The target is a WGR domain-containing protein from Neisseriales.

Target sequence: MIYMINQKEQRFYWLFLQQDLLGTWCVRKISGGLHNNHRREQWFSYEDKLSAAKALSELEYQHRQHGYTYADIEDADYFNLTPQTIEKVLA

Starting nanobody, numbered sequentially along the chain: QVQLVESGGGLVRTGGSLRLSCAASGSLFKNSLIKWYRQAPGLQREWIATIVSGRLVFYASSVEGRFTGSRENEETVYLYLNNLEPEDTAVYYCEVFNPEESRDYWGQGTQVTVSS

The predicted pose of the binder on its target:
Amino acid sequence: MIYMINQKEQRFYWLFLQQDLLGTWCVRKISGGLHNNHRREQWFSYEDKLSAAKALSELEYQHRQHGYTYADIEDADYFNLTPQTIEKVLA
Amino acid sequence: QVQLVESGGGLVRTGGSLRLSCAASGSLFKNSLIKWYRQAPGLQREWIATIVSGRLVFYASSVEGRFTGSRENEETVYLYLNNLEPEDTAVYYCEVFNPEESRDYWGQGTQVTVSS
Repeated sequence: MIYMINQKEQRFYWLFLQQDLLGTWCVRKISGGLHNNHRREQWFSYEDKLSAAKALSELEYQHRQHGYTYADIEDADYFNLTPQTIEKVLA
Repeated sequence: QVQLVESGGGLVRTGGSLRLSCAASGSLFKNSLIKWYRQAPGLQREWIATIVSGRLVFYASSVEGRFTGSRENEETVYLYLNNLEPEDTAVYYCEVFNPEESRDYWGQGTQVTVSS
């Protein structure tokens, strides 16, 4: 589970690595505003757990490049990992 | 059933202070986004604060510097209201968003009345 915020834009997101009801590996993104109750939930399907983990790592990197920071400082070290090591941490 | 209950409202004079509480059963506040709103009669509900973590709270400009949000523990959050003005008169609500469930929880509200 990844939880990050953008203080300038007043936005948040969570990312989950989980299976859907059919057993498909997904990245589940929940995002929204810190100053309102507007939220969006998205599911992205992948062929296997490793593919989903790599996609989650790429999404985390893209958000960091757009000014997102971790809401809990303790999680920062986990999210500098390569896609291969992310699967290991998330297992 | 999970329940979310605000308390601590009341009647105070201008310049007074109150402490509002938001209490929940279980671990509802764990890994959740917690917000405070208020609604005065005849007006739209106004966002006033968001508690991201025990250290990080965002405020609406109308209350910044006067109100302080905090998380006491996994079952209770507070909103400290200082230097209250008549314009702060409203019903105050807490909202908890649990991302894992993708679900909102709202309390019934607590009335704050600030007299001149």

All structures, and all judgments of whether a change helps or harms binding, are computed rather than measured.

## Round 1: S53I and L56D

Both changes fall in CDR2, where S53 grazes target A71 and L56 rests against target I5. The variant ranks far worse than the starting design, which remains the parent. No reliable complex emerges. Placing a charge beside hydrophobic I5 may be costly, but that effect cannot be separated from S53I.

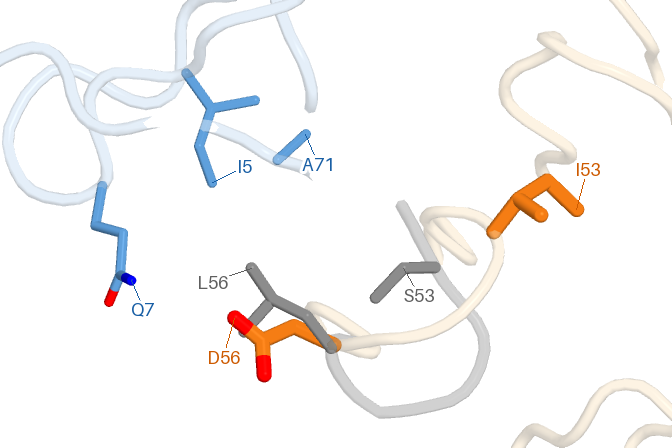
L56D and S53I overlaid on the parent's pose near target I5, Q7 and A71, with old side chains gray, new ones orange and target residues blue. In every panel, a dashed line is a polar contact in that particular model; the description keeps to bonds found in a majority of the models.

## Round 2: S32D, F97W and P99I

In CDR1, S32 brushes target W14. In CDR3, F97 nestles among target F12, W14, I30 and R39, while P99 meets target W14 and F16 and hydrogen-bonds through its backbone to R28. The combination is computed to be strongly unfavorable and is dropped. Its binding mode is uncertain, but larger side chains may crowd this aromatic surface.

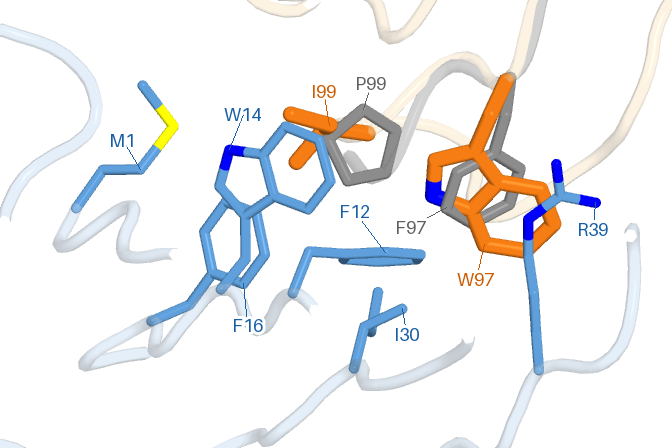
F97W and P99I overlaid on the parent's pose near target F12, W14, F16 and I30.

## Round 3: L33I, F97L and E101L

L33 in CDR1 touches target F12, W14 and L34, sharing the aromatic pair with binder F97. E101 in CDR3 has no stable partner. This variant ranks far worse and cannot be placed reliably. Both contact positions stay hydrophobic, which suggests that shape matters too, although E101L could contribute.

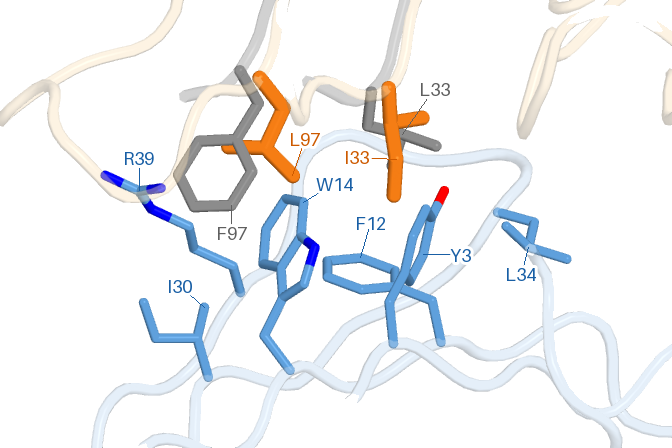
F97L and L33I with target Y3, F12, W14, I30, L34 and R39.

## Round 4: V52D and F97I

V52 in CDR2 lies against target Y3, I5 and A71, and F97 covers the patch around target F12 and I30. The pair is computed to be strongly unfavorable, so the starting design stays. No dependable structure shows why, though burying a carboxylate and losing an aromatic ring are both plausible costs.

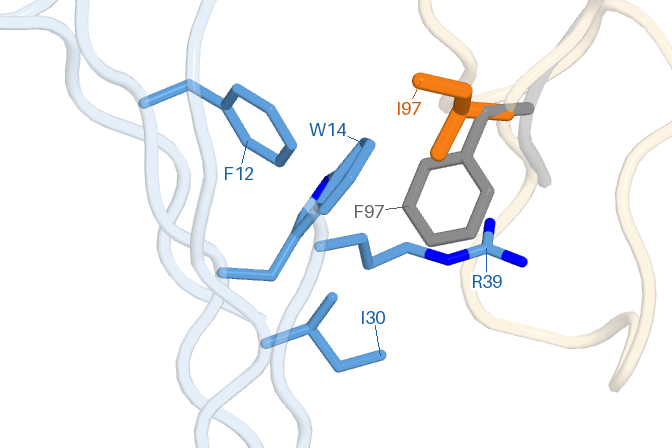
F97I with target F12, W14, I30 and R39.

## Round 5: N98Q and E100W

Within CDR3, N98 makes no lasting contact, and E100 offers only a backbone hydrogen bond to target R28. The variant ranks better and becomes the parent. W100 keeps that bond and adds packing against target F16 and Q18, while Q98 remains unengaged. The indole's coverage of these strand residues is the likely benefit, though this round does not isolate it.

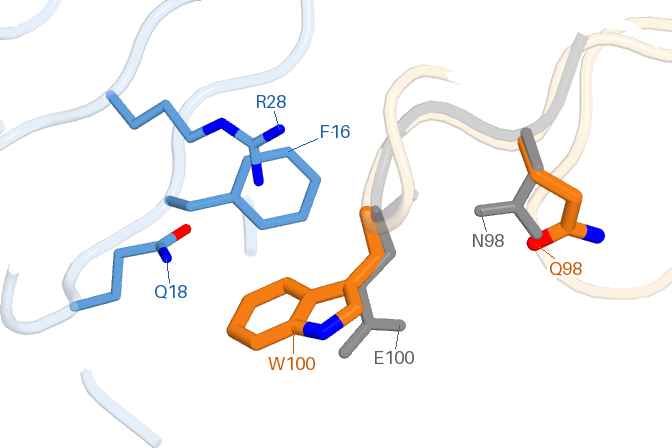
E100W and N98Q with target F16, Q18 and R28.

## Round 6: K35Y, R55V and S102N

K35 in CDR1 hydrogen-bonds to the target backbone at G33 and N36, touches L34 and sits near the positive R39. R55 in CDR2 contacts target I73, and S102 in CDR3 hydrogen-bonds to target E41. The set is computed to be favorable, and all three changes are carried forward.

Y35 gives up the bond to target N36, keeps the G33 and L34 contacts and leans on R39. N102 retains target E41 and adds I30, while V55 has no steady partner. Nearby, target W14 trades binder L33 and F97 for N31. Replacing charge repulsion with packing at target R39 may explain part of the gain.

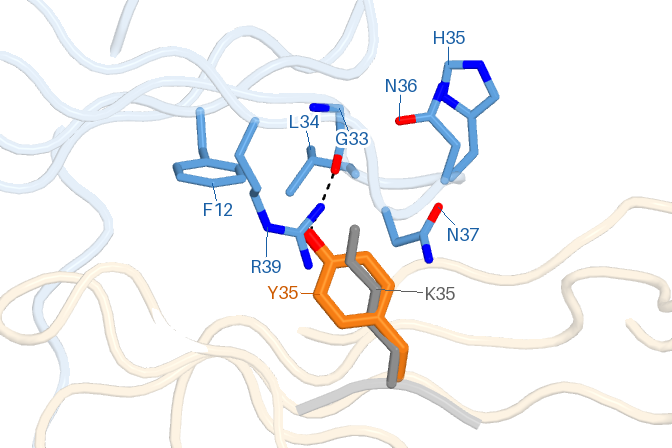
K35Y with target G33, L34, N36 and R39.

## Round 7: F58N and E95S

F58 in CDR2 spans target I5, Q7 and L34, and E95 in CDR3 forms a salt bridge with target R39. The result ranks far worse than the parent. N58 only skims the surface, S95 makes no stable contact, and binder Y35 slips off R39. Lost packing and lost charge pairing probably both count.

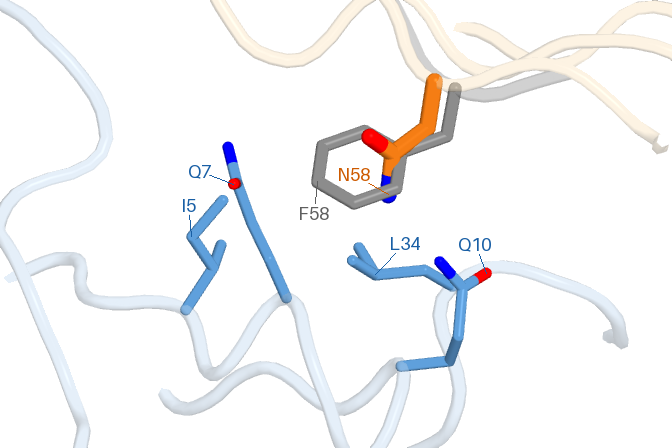
F58N with target I5, Q7, Q10 and L34.

## Round 8: F58N and N102S

F58N again removes the ring beside target I5, Q7 and L34, now alongside a reversal at N102, which touches target I30 and E41. The pair is computed to be unfavorable. N58 hydrogen-bonds to target Q10, and S102 keeps target E41 but loses I30. The new bond apparently cannot repay the lost packing. The milder setback than in round 7 hints that binder E95 matters.

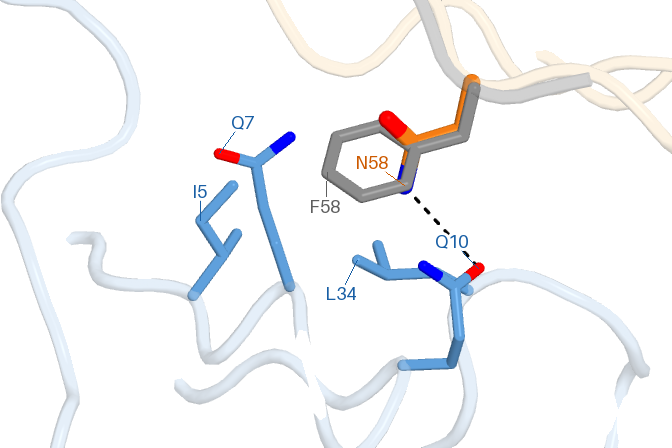
F58N beside target I5, Q7, Q10 and L34.

## Round 9: Y35K and V55G

Binder Y35 engages target G33, L34 and R39, whereas V55 has no regular contact. The variant ranks worse. K35 regains the bond to target N36 but brings positive charge back beside R39. This supports the repulsion inferred in round 6, although glycine, still out of contact, might also loosen CDR2.

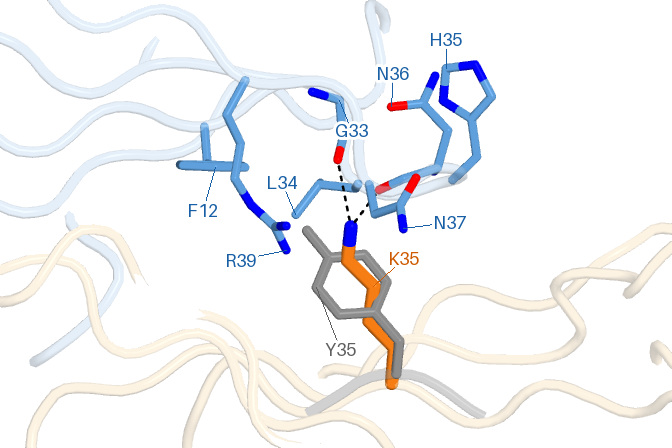
Y35K with target G33, L34, N36 and R39.

## Round 10: W100R and D104Y

In CDR3, W100 covers target F16 and Q18, and D104 forms a salt bridge with target R39. These changes are computed to be strongly unfavorable. R100 holds on to target F16 and the backbone bond to R28 but loses Q18, and Y104 finds no steady partner. The broken salt bridge is a likely cost, perhaps compounded by placing arginine near R28.

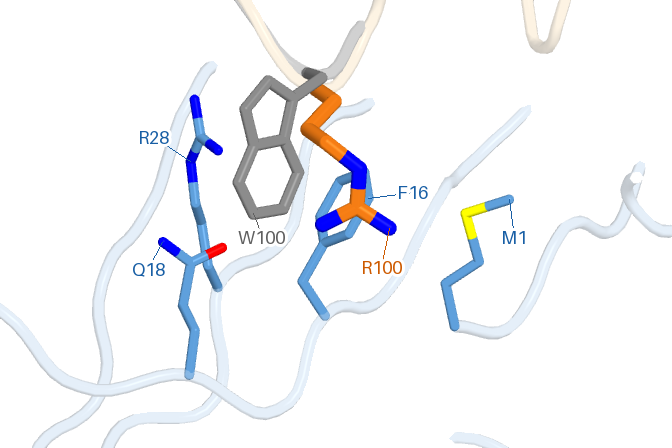
W100R with target M1, F16, Q18 and R28.

## Round 11: Y35Q and F97M

Both original rings touch target R39, with Y35 also reaching target G33 and L34, and F97 reaching target F12 and I30. The design ranks far worse, and its placement is unresolved. Flexible side chains may be poor substitutes for flat rings here.

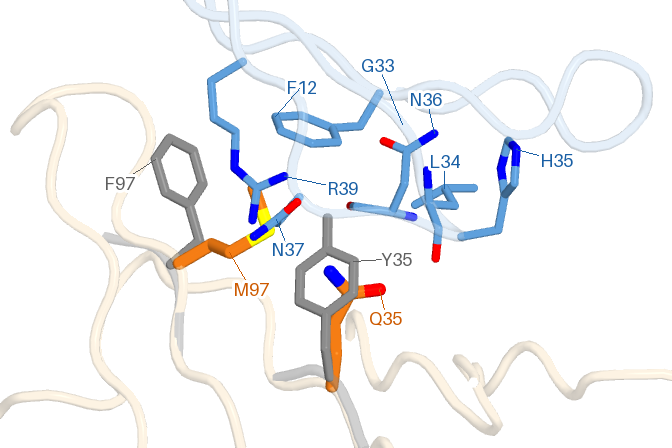
F97M and Y35Q overlaid on the parent's pose near target F12, G33, L34 and R39.

## Round 12: V55R and W100E

Starting residues return in place of the unengaged V55 and of W100, which lies over target F16 and Q18. The reversal is computed to be unfavorable. R55 just reaches target E74, while E100 keeps target F16 and R28 but not Q18. This fits a benefit from tryptophan's broad surface, without ruling out an effect at position 55.

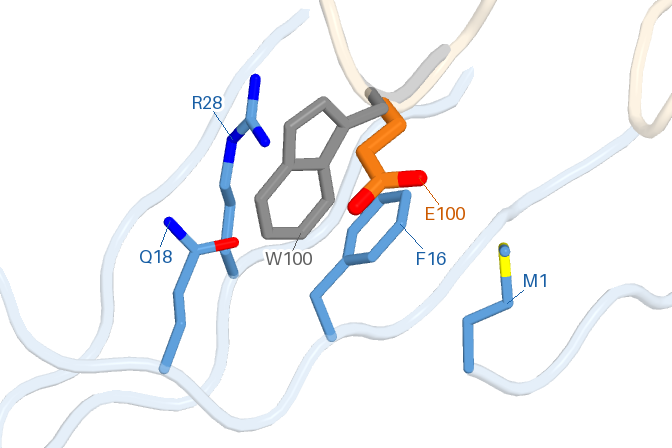
W100E with target M1, F16, Q18 and R28.

## Round 13: K30Y and D104Y

K30 in CDR1 has no persistent contact, while D104 pairs with target R39. The variant ranks far worse. Neither tyrosine settles against the target. Since binder W100 is intact this time, the missing salt bridge shared with round 10 becomes the leading explanation.

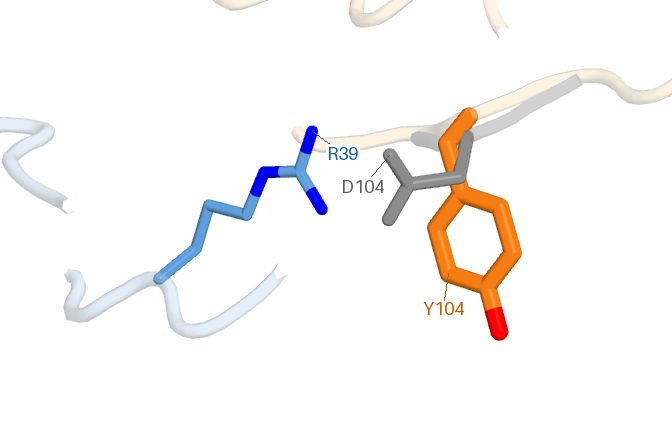
D104Y with target R39.

## Round 14: N31V, F58W and D104K

N31 in CDR1 touches target W14, F58 meets target I5, Q7 and L34, and D104 bridges to target R39. The trio is computed to be strongly unfavorable and yields no trustworthy complex. Reversing the charge beside R39 is a plausible cause, though the other changes may add to it.

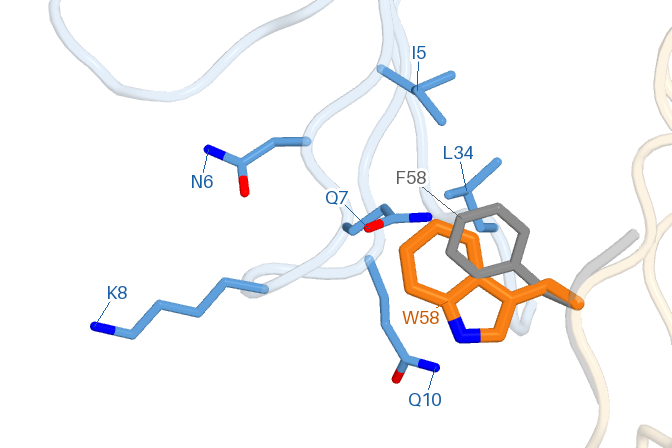
F58W overlaid on the parent's pose near target I5, Q7, Q10 and L34.

## Round 15: P99L and N102S

Binder P99 sits against target W14 and F16, and N102 against target I30 and E41. The pair ranks far worse. L99 reaches only W14, S102 keeps only the E41 bond, and binder L33 and V52 lose contacts with target Y3. Proline may hold CDR3 in a shape that seats the wider interface.

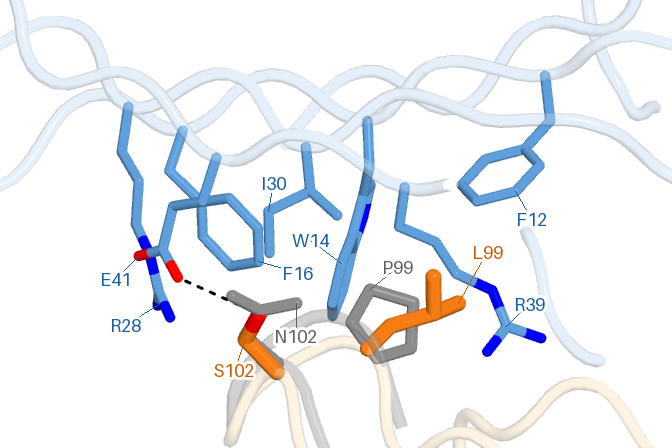
P99L and N102S with target W14, F16, I30 and E41.

## Round 16: L33Y and S53I

In the parent, L33 fits against target Y3 and F12, and S53 lightly touches target A71. The changes are computed to be strongly unfavorable, leaving no reliable structure to inspect. Either larger residue might crowd the interface, and S53I is also part of the setback in round 1.

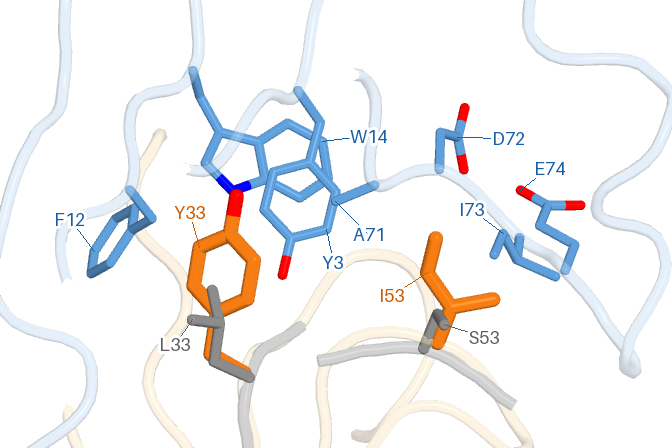
L33Y and S53I overlaid on the parent's pose near target Y3, F12, A71 and D72.

## Round 17: V55A and F58L

In CDR2, V55 lacks a stable partner, and F58 contacts target I5, Q7 and L34. The variant ranks better, and both changes are kept. A55 remains unengaged, L58 retains only L34, and binder W47 and T50 lose some of their contacts with that same target residue. These sparser contacts do not explain the gain.

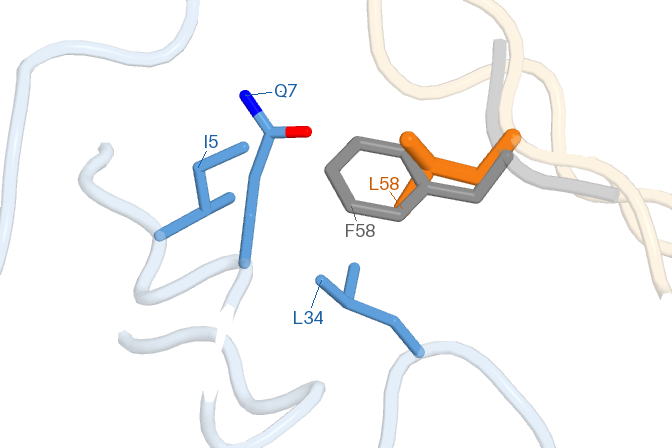
F58L with target I5, Q7 and L34.

## The resulting design

The round 17 design is the best overall. It carries K35Y, R55A, F58L, N98Q, E100W and S102N, ranks far better than the start, and has a confidently predicted interface.

Final sequence: QVQLVESGGGLVRTGGSLRLSCAASGSLFKNSLIYWYRQAPGLQREWIATIVSGALVLYASSVEGRFTGSRENEETVYLYLNNLEPEDTAVYYCEVFQPWENRDYWGQGTQVTVSS

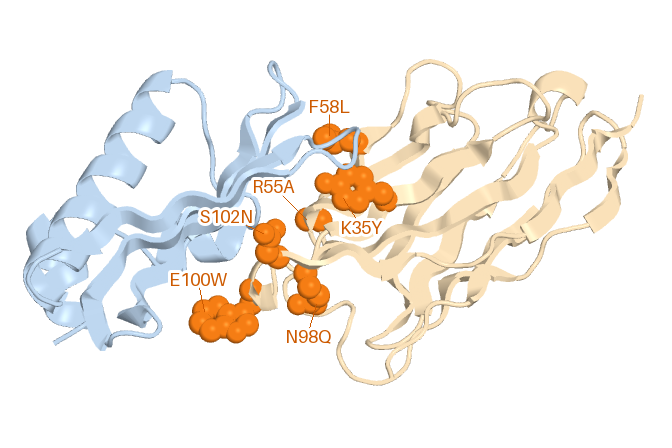
The whole final complex, with the target pale blue, the binder pale orange and side chains that differ from the start as orange spheres.

## What this target wants

The predictions favor a binder that surrounds target R39 with acids and aromatic rings: E95 and D104 for salt bridges, Y35 and F97 for packing. They also favor close hydrophobic cover of the target's strands, with binder L33 on Y3 and F12, binder V52 on I5, binder F97 on F12 and I30, binder P99 on W14 and F16, and binder W100 on F16 and Q18.

Around this core, the preferred design places an amide at 102 against target I30 and E41, a small polar residue at 53 beside target A71, and leucine at 58 against target L34. Binder Y35 and T50 hydrogen-bond to the target backbone at G33 and L34.

Because changes always come in groups, each single-position preference is an inference. With that caution, the predictions argue against removing either acid, putting positive charge near target R39, replacing binder L33, F97 or P99, enlarging position 53, or introducing aspartate at 52 or 56 or asparagine at 58.